Scientist: The target is a surface-adhesin protein E-like domain-containing protein from Pseudomonadota.

Target sequence: MHKIFYLSVFFFLFPSHVFSEWNVIAENEEAKIFVDPGSIRKVDKGVKSIWALKNFKKDNRKINSRQFKLEFDCENDEFRRMIRVSFSGHFSSGLPIKDYFKPEDWRSIDDDELFKALFQKTCKKIN

Starting nanobody: QVQLVESGGGLVQPGRSLRLSCAASGYIYRIFSMAWYRQAPGKQRELVASINIFGITNYADSVKGRFTISRDNGKNTVYLQMNSLKPEDTAVYYCNVNGTSYWGQGTQVTVSS

In silico complex, binder last:
């Protein structure tokens, strides 16, 4: 039993921790959204920012991942992209292809399924 | 505000090693791919290495097998271990939140006999 316990402890420390994925905050057939919840910041009354990685599932794309800084207006149910960087590889690997560093106009969260799901988690809305 | 501070550059002889450090003073480090770029006199800035938050790396062909990028998420620090340095590695090395306008000030690496 002691030898099995040592192997089990070593096994638990290494394989489960290494192979754990970050919780996917939002997903559809095309892509997964990854976030660090600790990146959420209040930037104005009712407005929060968050950093997100959109990782596309298929490999035959010109753009296979994007990183965003998003702002959510939690009072008006709107979002905007503040920063967008597109990458040829998955998980922001390789060289950036396109970038955009100017804030977009505010848009309804109903315009984007994945960002709507992220909005609900970021703003902690009860429907 | 995000600030990136590089250190560890210097003058070394060919075949020697240097380790560059990039300390990030903002939260962006935990979410974003981090990169080292370099710019030699009269040349365009080029990607040397990148690493994402999952540890996936990418290298320029000219440095593969000699340079290693790594990150310490607890210290918000990215490292570039540069082994078997050559005169052609002489450049200013810049830390970057990959693909963004967040750049360090750069650190000079000079490889000469």

All structures and binding effects here, however plausible, are computed rather than measured.

Numbering sequentially along each chain, the first variant changes the binder's F to G at position 32 in CDR1, and N to D at 52 and F to Y at 54 in CDR2. F32 touches target W51, Q67 and V85, N52 hydrogen-bonds to the target's F91 backbone, and F54 meets target W22 and F91. What's this likely to do to binding?

Colleague: Likely diminish it. No reliable pose emerges, so the contacts can't say which mutation is responsible.

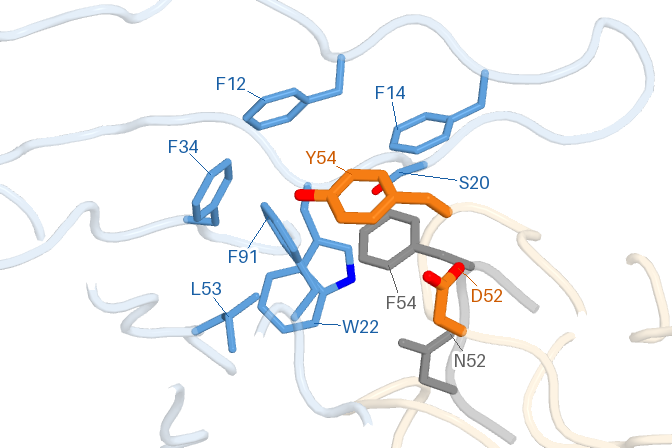
F to Y at 54 and N to D at 52 near target W22 and F91, with old side chains gray, new ones orange and target residues blue. Only one of the repeated predictions is pictured each time, with dashes for its possible hydrogen bonds; some don't hold up in repeat predictions, and the text doesn't count them.

Scientist: In CDR1, I28 rests on target W51, R30 grazes target D36, and S33 hydrogen-bonds to the target's S92 backbone. Do I to V at 28, R to Q at 30 and S to L at 33 bring stronger predicted binding?

Colleague: No, predicted binding weakens. The binder's placement is uncertain, leaving the cause open.

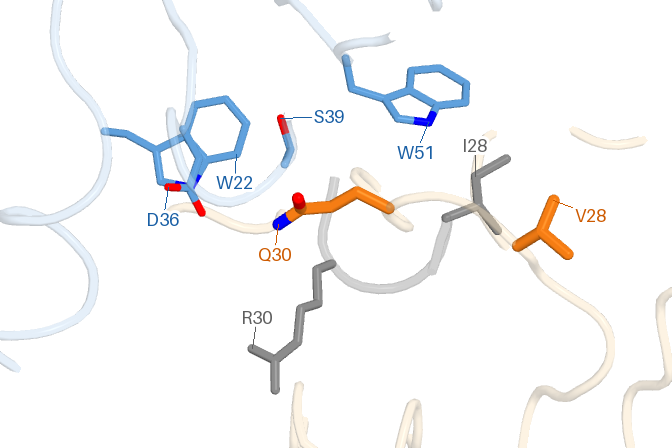
R to Q at 30 and I to V at 28, near target D36 and W51.

Scientist: Take F to R at 32, against target W51, Q67 and V85, with N to D at 52, bonded to target F91. Does the modelled complex tighten or loosen?

Colleague: It loosens, with no dependable pose. Either new charge could be costly to shield from water.

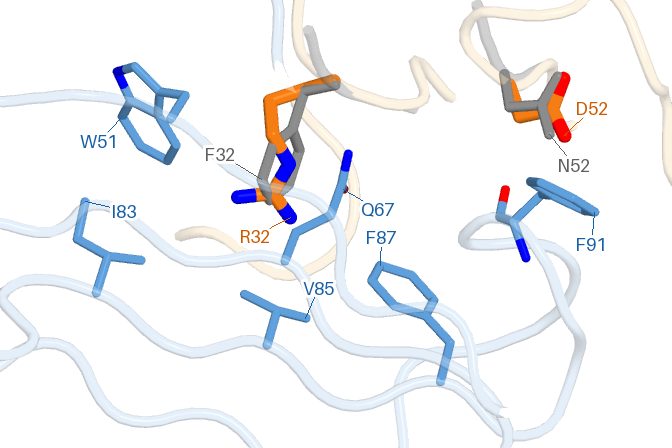
F to R at 32 and N to D at 52, overlaid on the earlier pose near target W51, Q67 and F91.

Scientist: In CDR3, G99 brushes target V85, P96, D99 and F101, and T100 leans on that same F101. With G to S at 99 and T to D at 100, does the modelled binder hold on more tightly?

Colleague: Seemingly not; its predicted grip loosens. The new contacts are unclear, though target D99 might repel the aspartate.

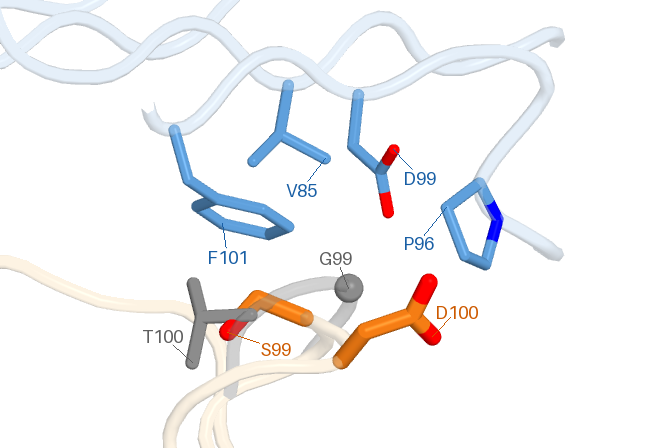
G to S at 99 and T to D at 100, overlaid on the earlier pose near target D99 and F101.

Scientist: What are S to P at 33, F to V at 54 and N to L at 98 likely to do to binding? S33 bonds to target S92, F54 touches target W22 and F91, and N98 in CDR3 meets target F87.

Colleague: Likely enhance it, so this becomes the reference. P33 sits against target F87 and S92, L98 against target F87 and P96, and V54 keeps only target F91. Binder F32 also reaches F87, while I31 leaves target S39 and framework L47 leaves target L95. Nonpolar cover around F87 may explain the gain, though no single mutation can be credited.

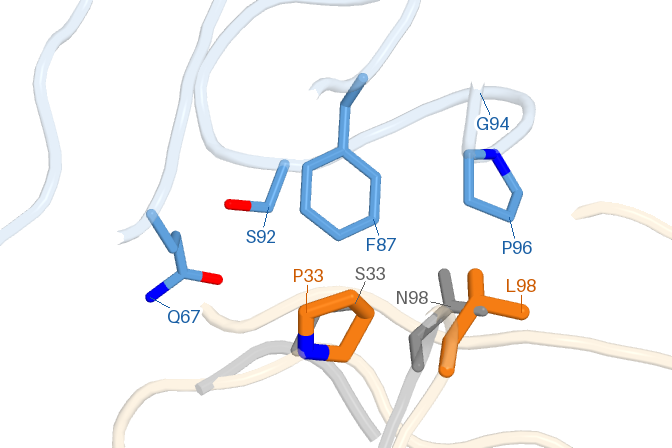
N to L at 98 and S to P at 33, near target F87, S92 and P96.

Scientist: Binder F32 now touches target W51, Q67, V85 and F87. Does F to Y at position 32 give stronger predicted binding than the reference?

Colleague: No, predicted binding weakens sharply, and no clear pose remains. Tyrosine adds only a hydroxyl, suggesting little room beyond the ring.

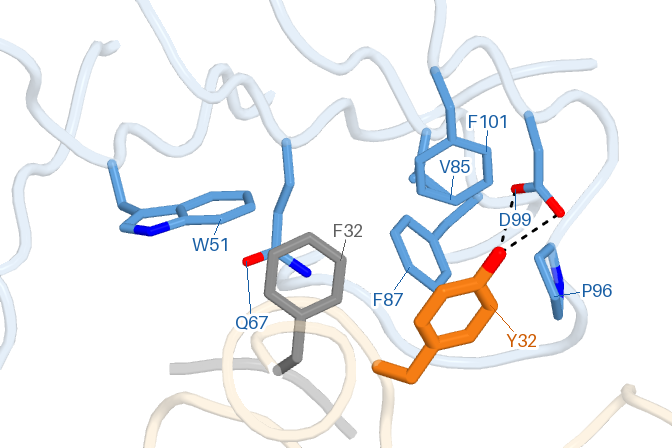
F to Y at 32, among target W51, Q67, V85 and F87.

Scientist: Consider I to S at 31, L to F at 98 and G to A at 99. I31 touches target W22 and W51, and its backbone bonds to target Q67. L98 meets target F87 and P96, while G99 skims target V85, P96, D99 and F101. Does the computed complex tighten or loosen?

Colleague: It loosens greatly, with no trustworthy arrangement. Lost nonpolar contact at 31 or crowding in CDR3 could contribute.

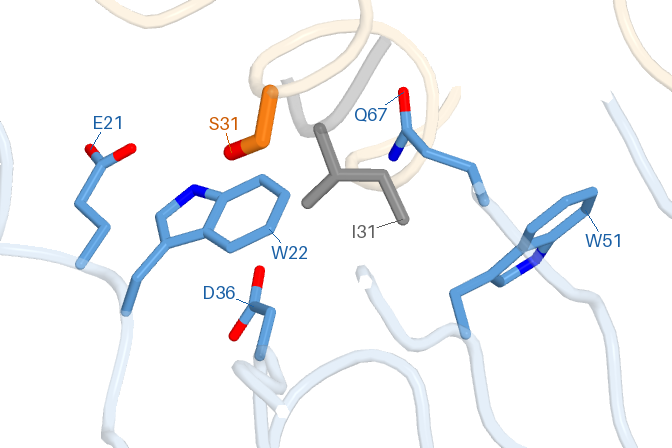
I to S at 31, overlaid on the earlier pose near target W22, W51 and Q67.

Scientist: F to N at position 32 replaces the ring lying against target W51, Q67, V85 and F87. Is this variant predicted to hold on more tightly?

Colleague: Seemingly yes, and it becomes the reference. N32 keeps only target W51, but binder R30, I31 and P33 gain contacts with target D36, V35 and Q67, respectively. A smaller, polar side chain may let the whole loop settle closer.

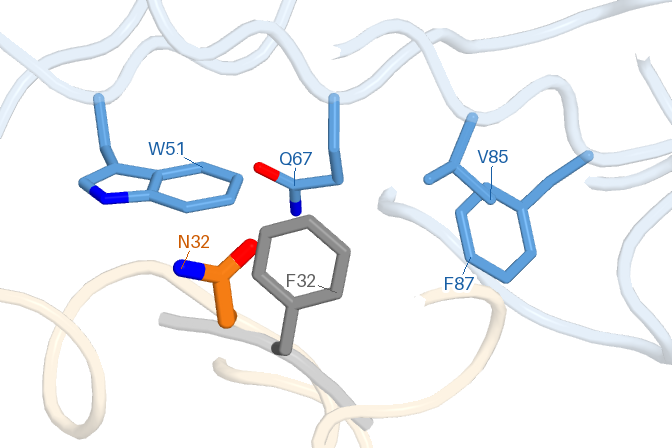
F to N at 32, near target W51, Q67, V85 and F87.

Scientist: Binder I53 in CDR2 touches target W22. What's I to M at position 53 likely to do to binding?

Colleague: Likely enhance it, and the mutation is kept. M53 reaches target W22, L53 and F91, while binder I31 adds target A52 and L53. Methionine's longer, flexible chain probably follows this hydrophobic surface better than branched isoleucine.

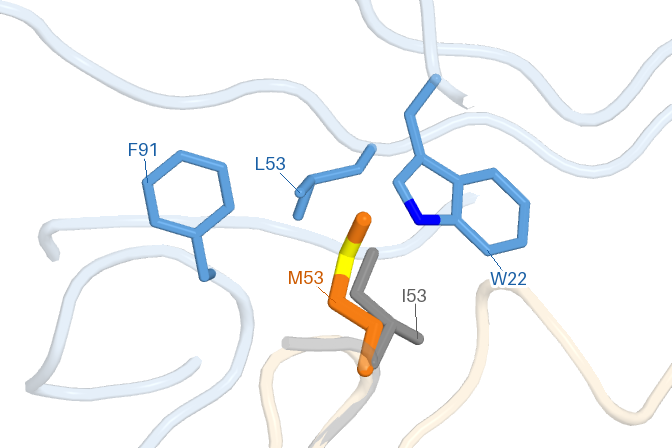
I to M at 53, beside target W22, L53 and F91.

Scientist: Do P to Q at 33, M to V at 53 and L to N at 98 strengthen predicted binding? P33 touches target Q67, F87 and S92; M53, target W22, L53 and F91; and L98, target F87 and P96.

Colleague: No, it is predicted to be much weaker. The pose is unresolved, but shortening 53 and making 33 and 98 polar plausibly strips away hydrophobic contact.

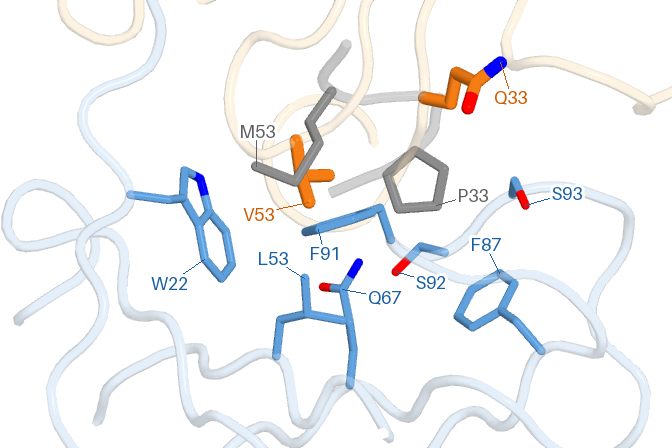
M to V at 53 and P to Q at 33, near target W22, F87 and F91.

Scientist: Binder N32 rests against target W51. In the model, does N to R at position 32 tighten or loosen the complex?

Colleague: It loosens the modelled complex considerably. R32 keeps W51 and hydrogen-bonds to target Q67, but binder Y102 loses target I83. Arginine's bulk or charge may cost more than the new bond returns.

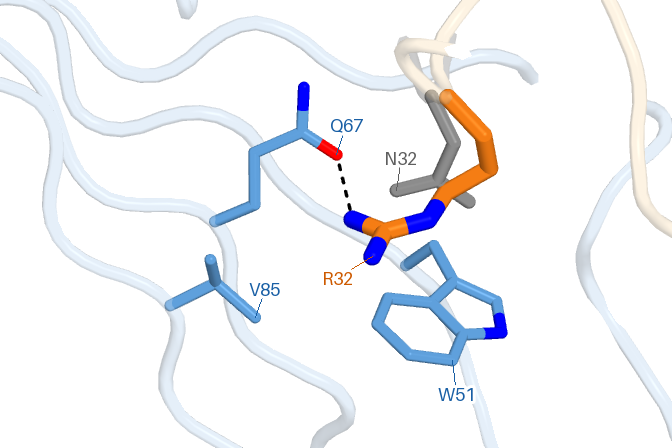
N to R at 32, near target W51, Q67 and V85.

Scientist: Binder N52 hydrogen-bonds to the target's F91 backbone. With N to D at position 52 alone, is the predicted hold tighter?

Colleague: Seemingly not; the predicted grip loosens dramatically, without a convincing pose. Aspartate is similar in size but charged, and cannot donate a hydrogen bond. That would matter if asparagine's partner is the backbone carbonyl.

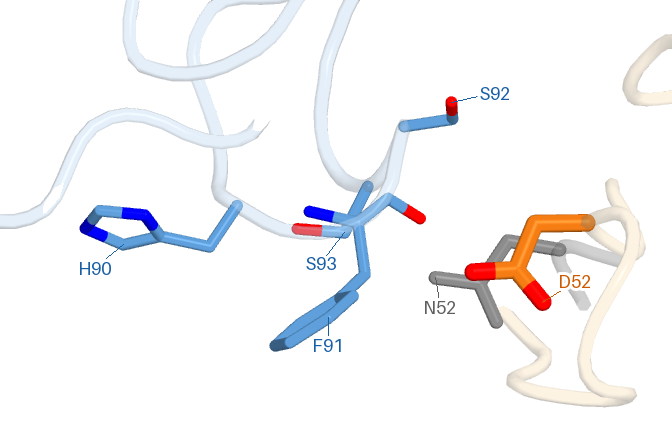
N to D at 52, near target F91, S92 and S93.

Scientist: What's I to Y at 28, together with N to D at 52, likely to do to binding? I28 now only grazes target W51, and N52 has its bond to target F91.

Colleague: Likely diminish it greatly, with no settled placement. The aspartate is damaging alone, so this says little about tyrosine at 28.

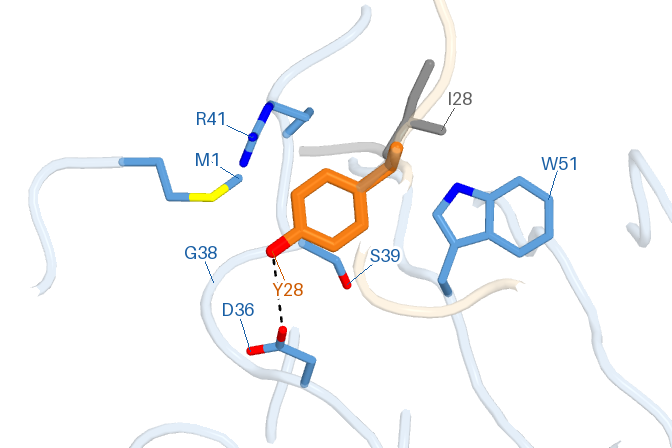
I to Y at 28, near target S39, R41 and W51.

Scientist: Binder Y29 has no consistent target contact, and V54 touches target F91. Do Y to F at 29 and V to F at 54 bring stronger predicted binding?

Colleague: Yes, stronger binding is predicted, and both join the reference. F29 still lacks a steady partner, while F54 spans target W22 and F91. Binder M53 trades target L53 for S92, and I31 loses target A52 and L53. The restored ring at 54 plausibly suits its aromatic neighbours, though its effect isn't isolated.

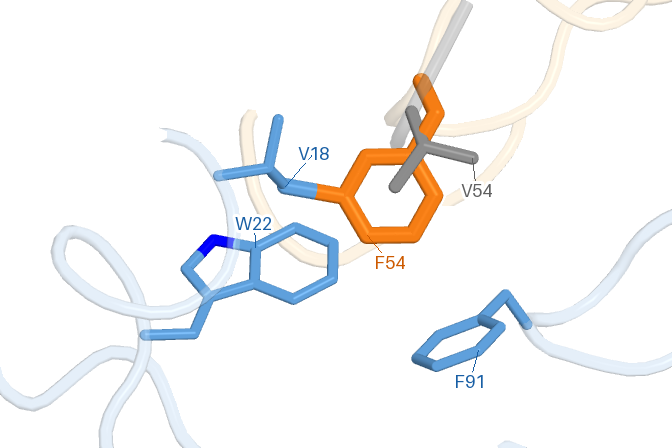
V to F at 54, beside target W22 and F91.

Scientist: R30 forms a salt bridge with target D36, P33 meets target Q67, F87 and S92, and M53 meets target W22, F91 and S92. Do R to L at 30, P to G at 33 and M to G at 53 tighten or loosen the modelled complex?

Colleague: They loosen it severely in the model, leaving no reliable pose. Leucine cannot form the salt bridge, and glycines remove packing surface and add flexibility; any of these could matter.

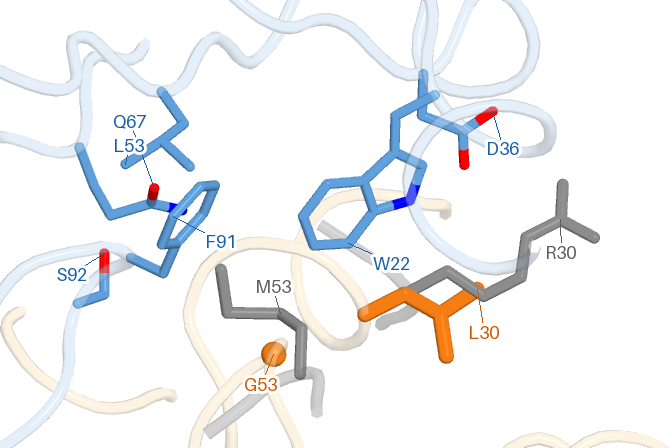
M to G at 53 and R to L at 30, overlaid on the earlier pose near target W22, D36 and F91.

Scientist: Binder L98 lies against target F87 and P96. With L to D at position 98, does the modelled variant hold on more tightly?

Colleague: Seemingly not; its predicted grip is far looser and its placement unclear. Those nonpolar rings probably offer a carboxylate little in exchange for the water it would shed.

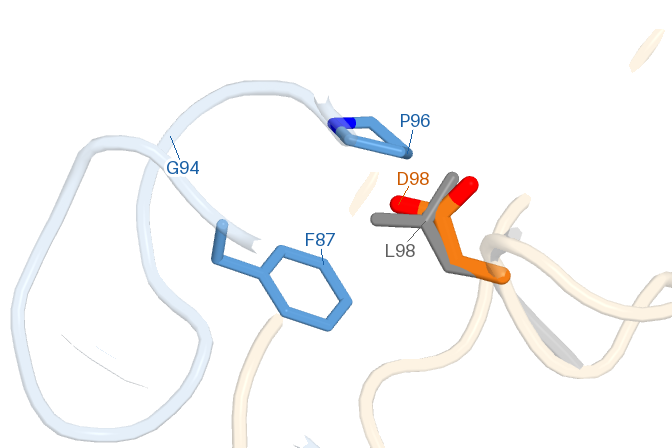
L to D at 98, overlaid on the earlier pose near target F87 and P96.

Scientist: Y27 in CDR1 leans on target R41, while N32 touches target W51 and now hydrogen-bonds to target Q67. What are Y to I at 27 and N to Y at 32 likely to do to binding?

Colleague: Likely diminish it substantially. No firm contacts emerge, but tyrosine at 32 fares badly on its own earlier, so crowding there may suffice.

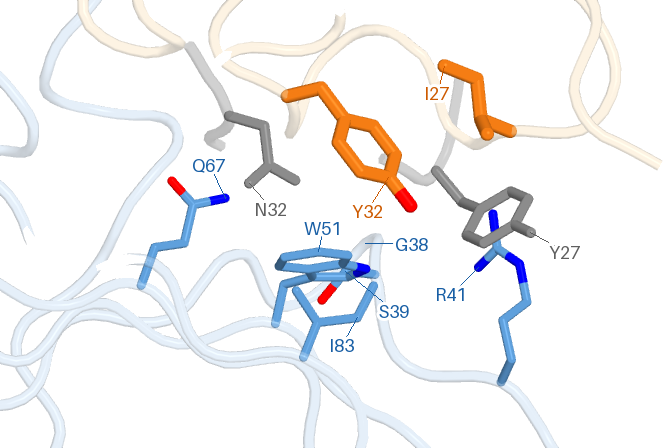
N to Y at 32 and Y to I at 27, near target R41, W51 and Q67.

Scientist: Do N to F at 32, M to N at 53 and L to N at 98 strengthen predicted binding? N32 engages target W51 and Q67; M53, target W22, F91 and S92; and L98, target F87 and P96.

Colleague: No, predicted binding falls steeply, with no credible pose. Renewed bulk at 32 and polar amides facing hydrophobic patches may all contribute.

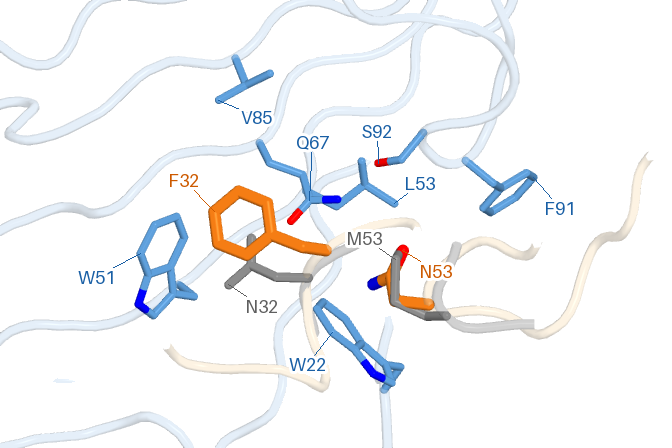
M to N at 53 and N to F at 32, near target W22, W51, Q67 and F91.

Scientist: Which design comes out best overall?

Colleague: The one carrying Y to F at 29, F to N at 32, S to P at 33, I to M at 53 and N to L at 98. It is predicted to bind far better than the start, with moderate confidence in its interface.

Final sequence: QVQLVESGGGLVQPGRSLRLSCAASGYIFRINPMAWYRQAPGKQRELVASINMFGITNYADSVKGRFTISRDNGKNTVYLQMNSLKPEDTAVYYCNVLGTSYWGQGTQVTVSS

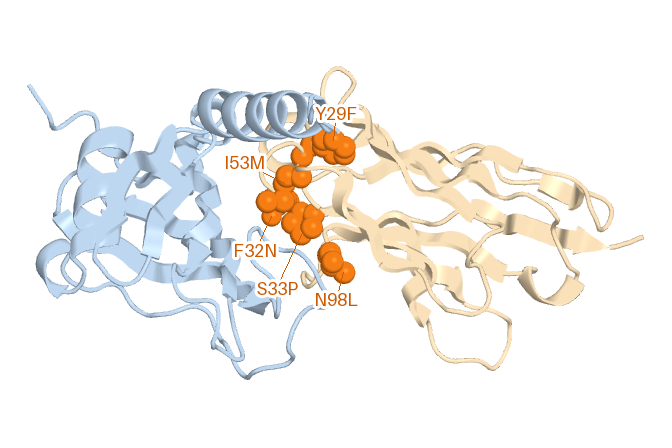
The whole final complex, with the target pale blue, the binder pale orange and side chains that differ from the start as orange spheres.

Scientist: What does this target want from a binder?

Colleague: The predictions favor nonpolar side chains over its aromatic residues: I31 against target W22 and W51, M53 and F54 against target W22 and F91, and P33 and L98 around target F87. They also favor small, neutral amides, with N32 bonding to target Q67 and N52 to the target's F91 backbone. Binder R30 pairs with target D36, and Y102 touches target W51 and I83 and bonds to target K69, though neither role is tested alone.

The clearest things to avoid, in these predictions, are bulky side chains at 32 and negative charge at 52 or 98. The combined variants also argue, less directly, against short or polar replacements at 31 and 53.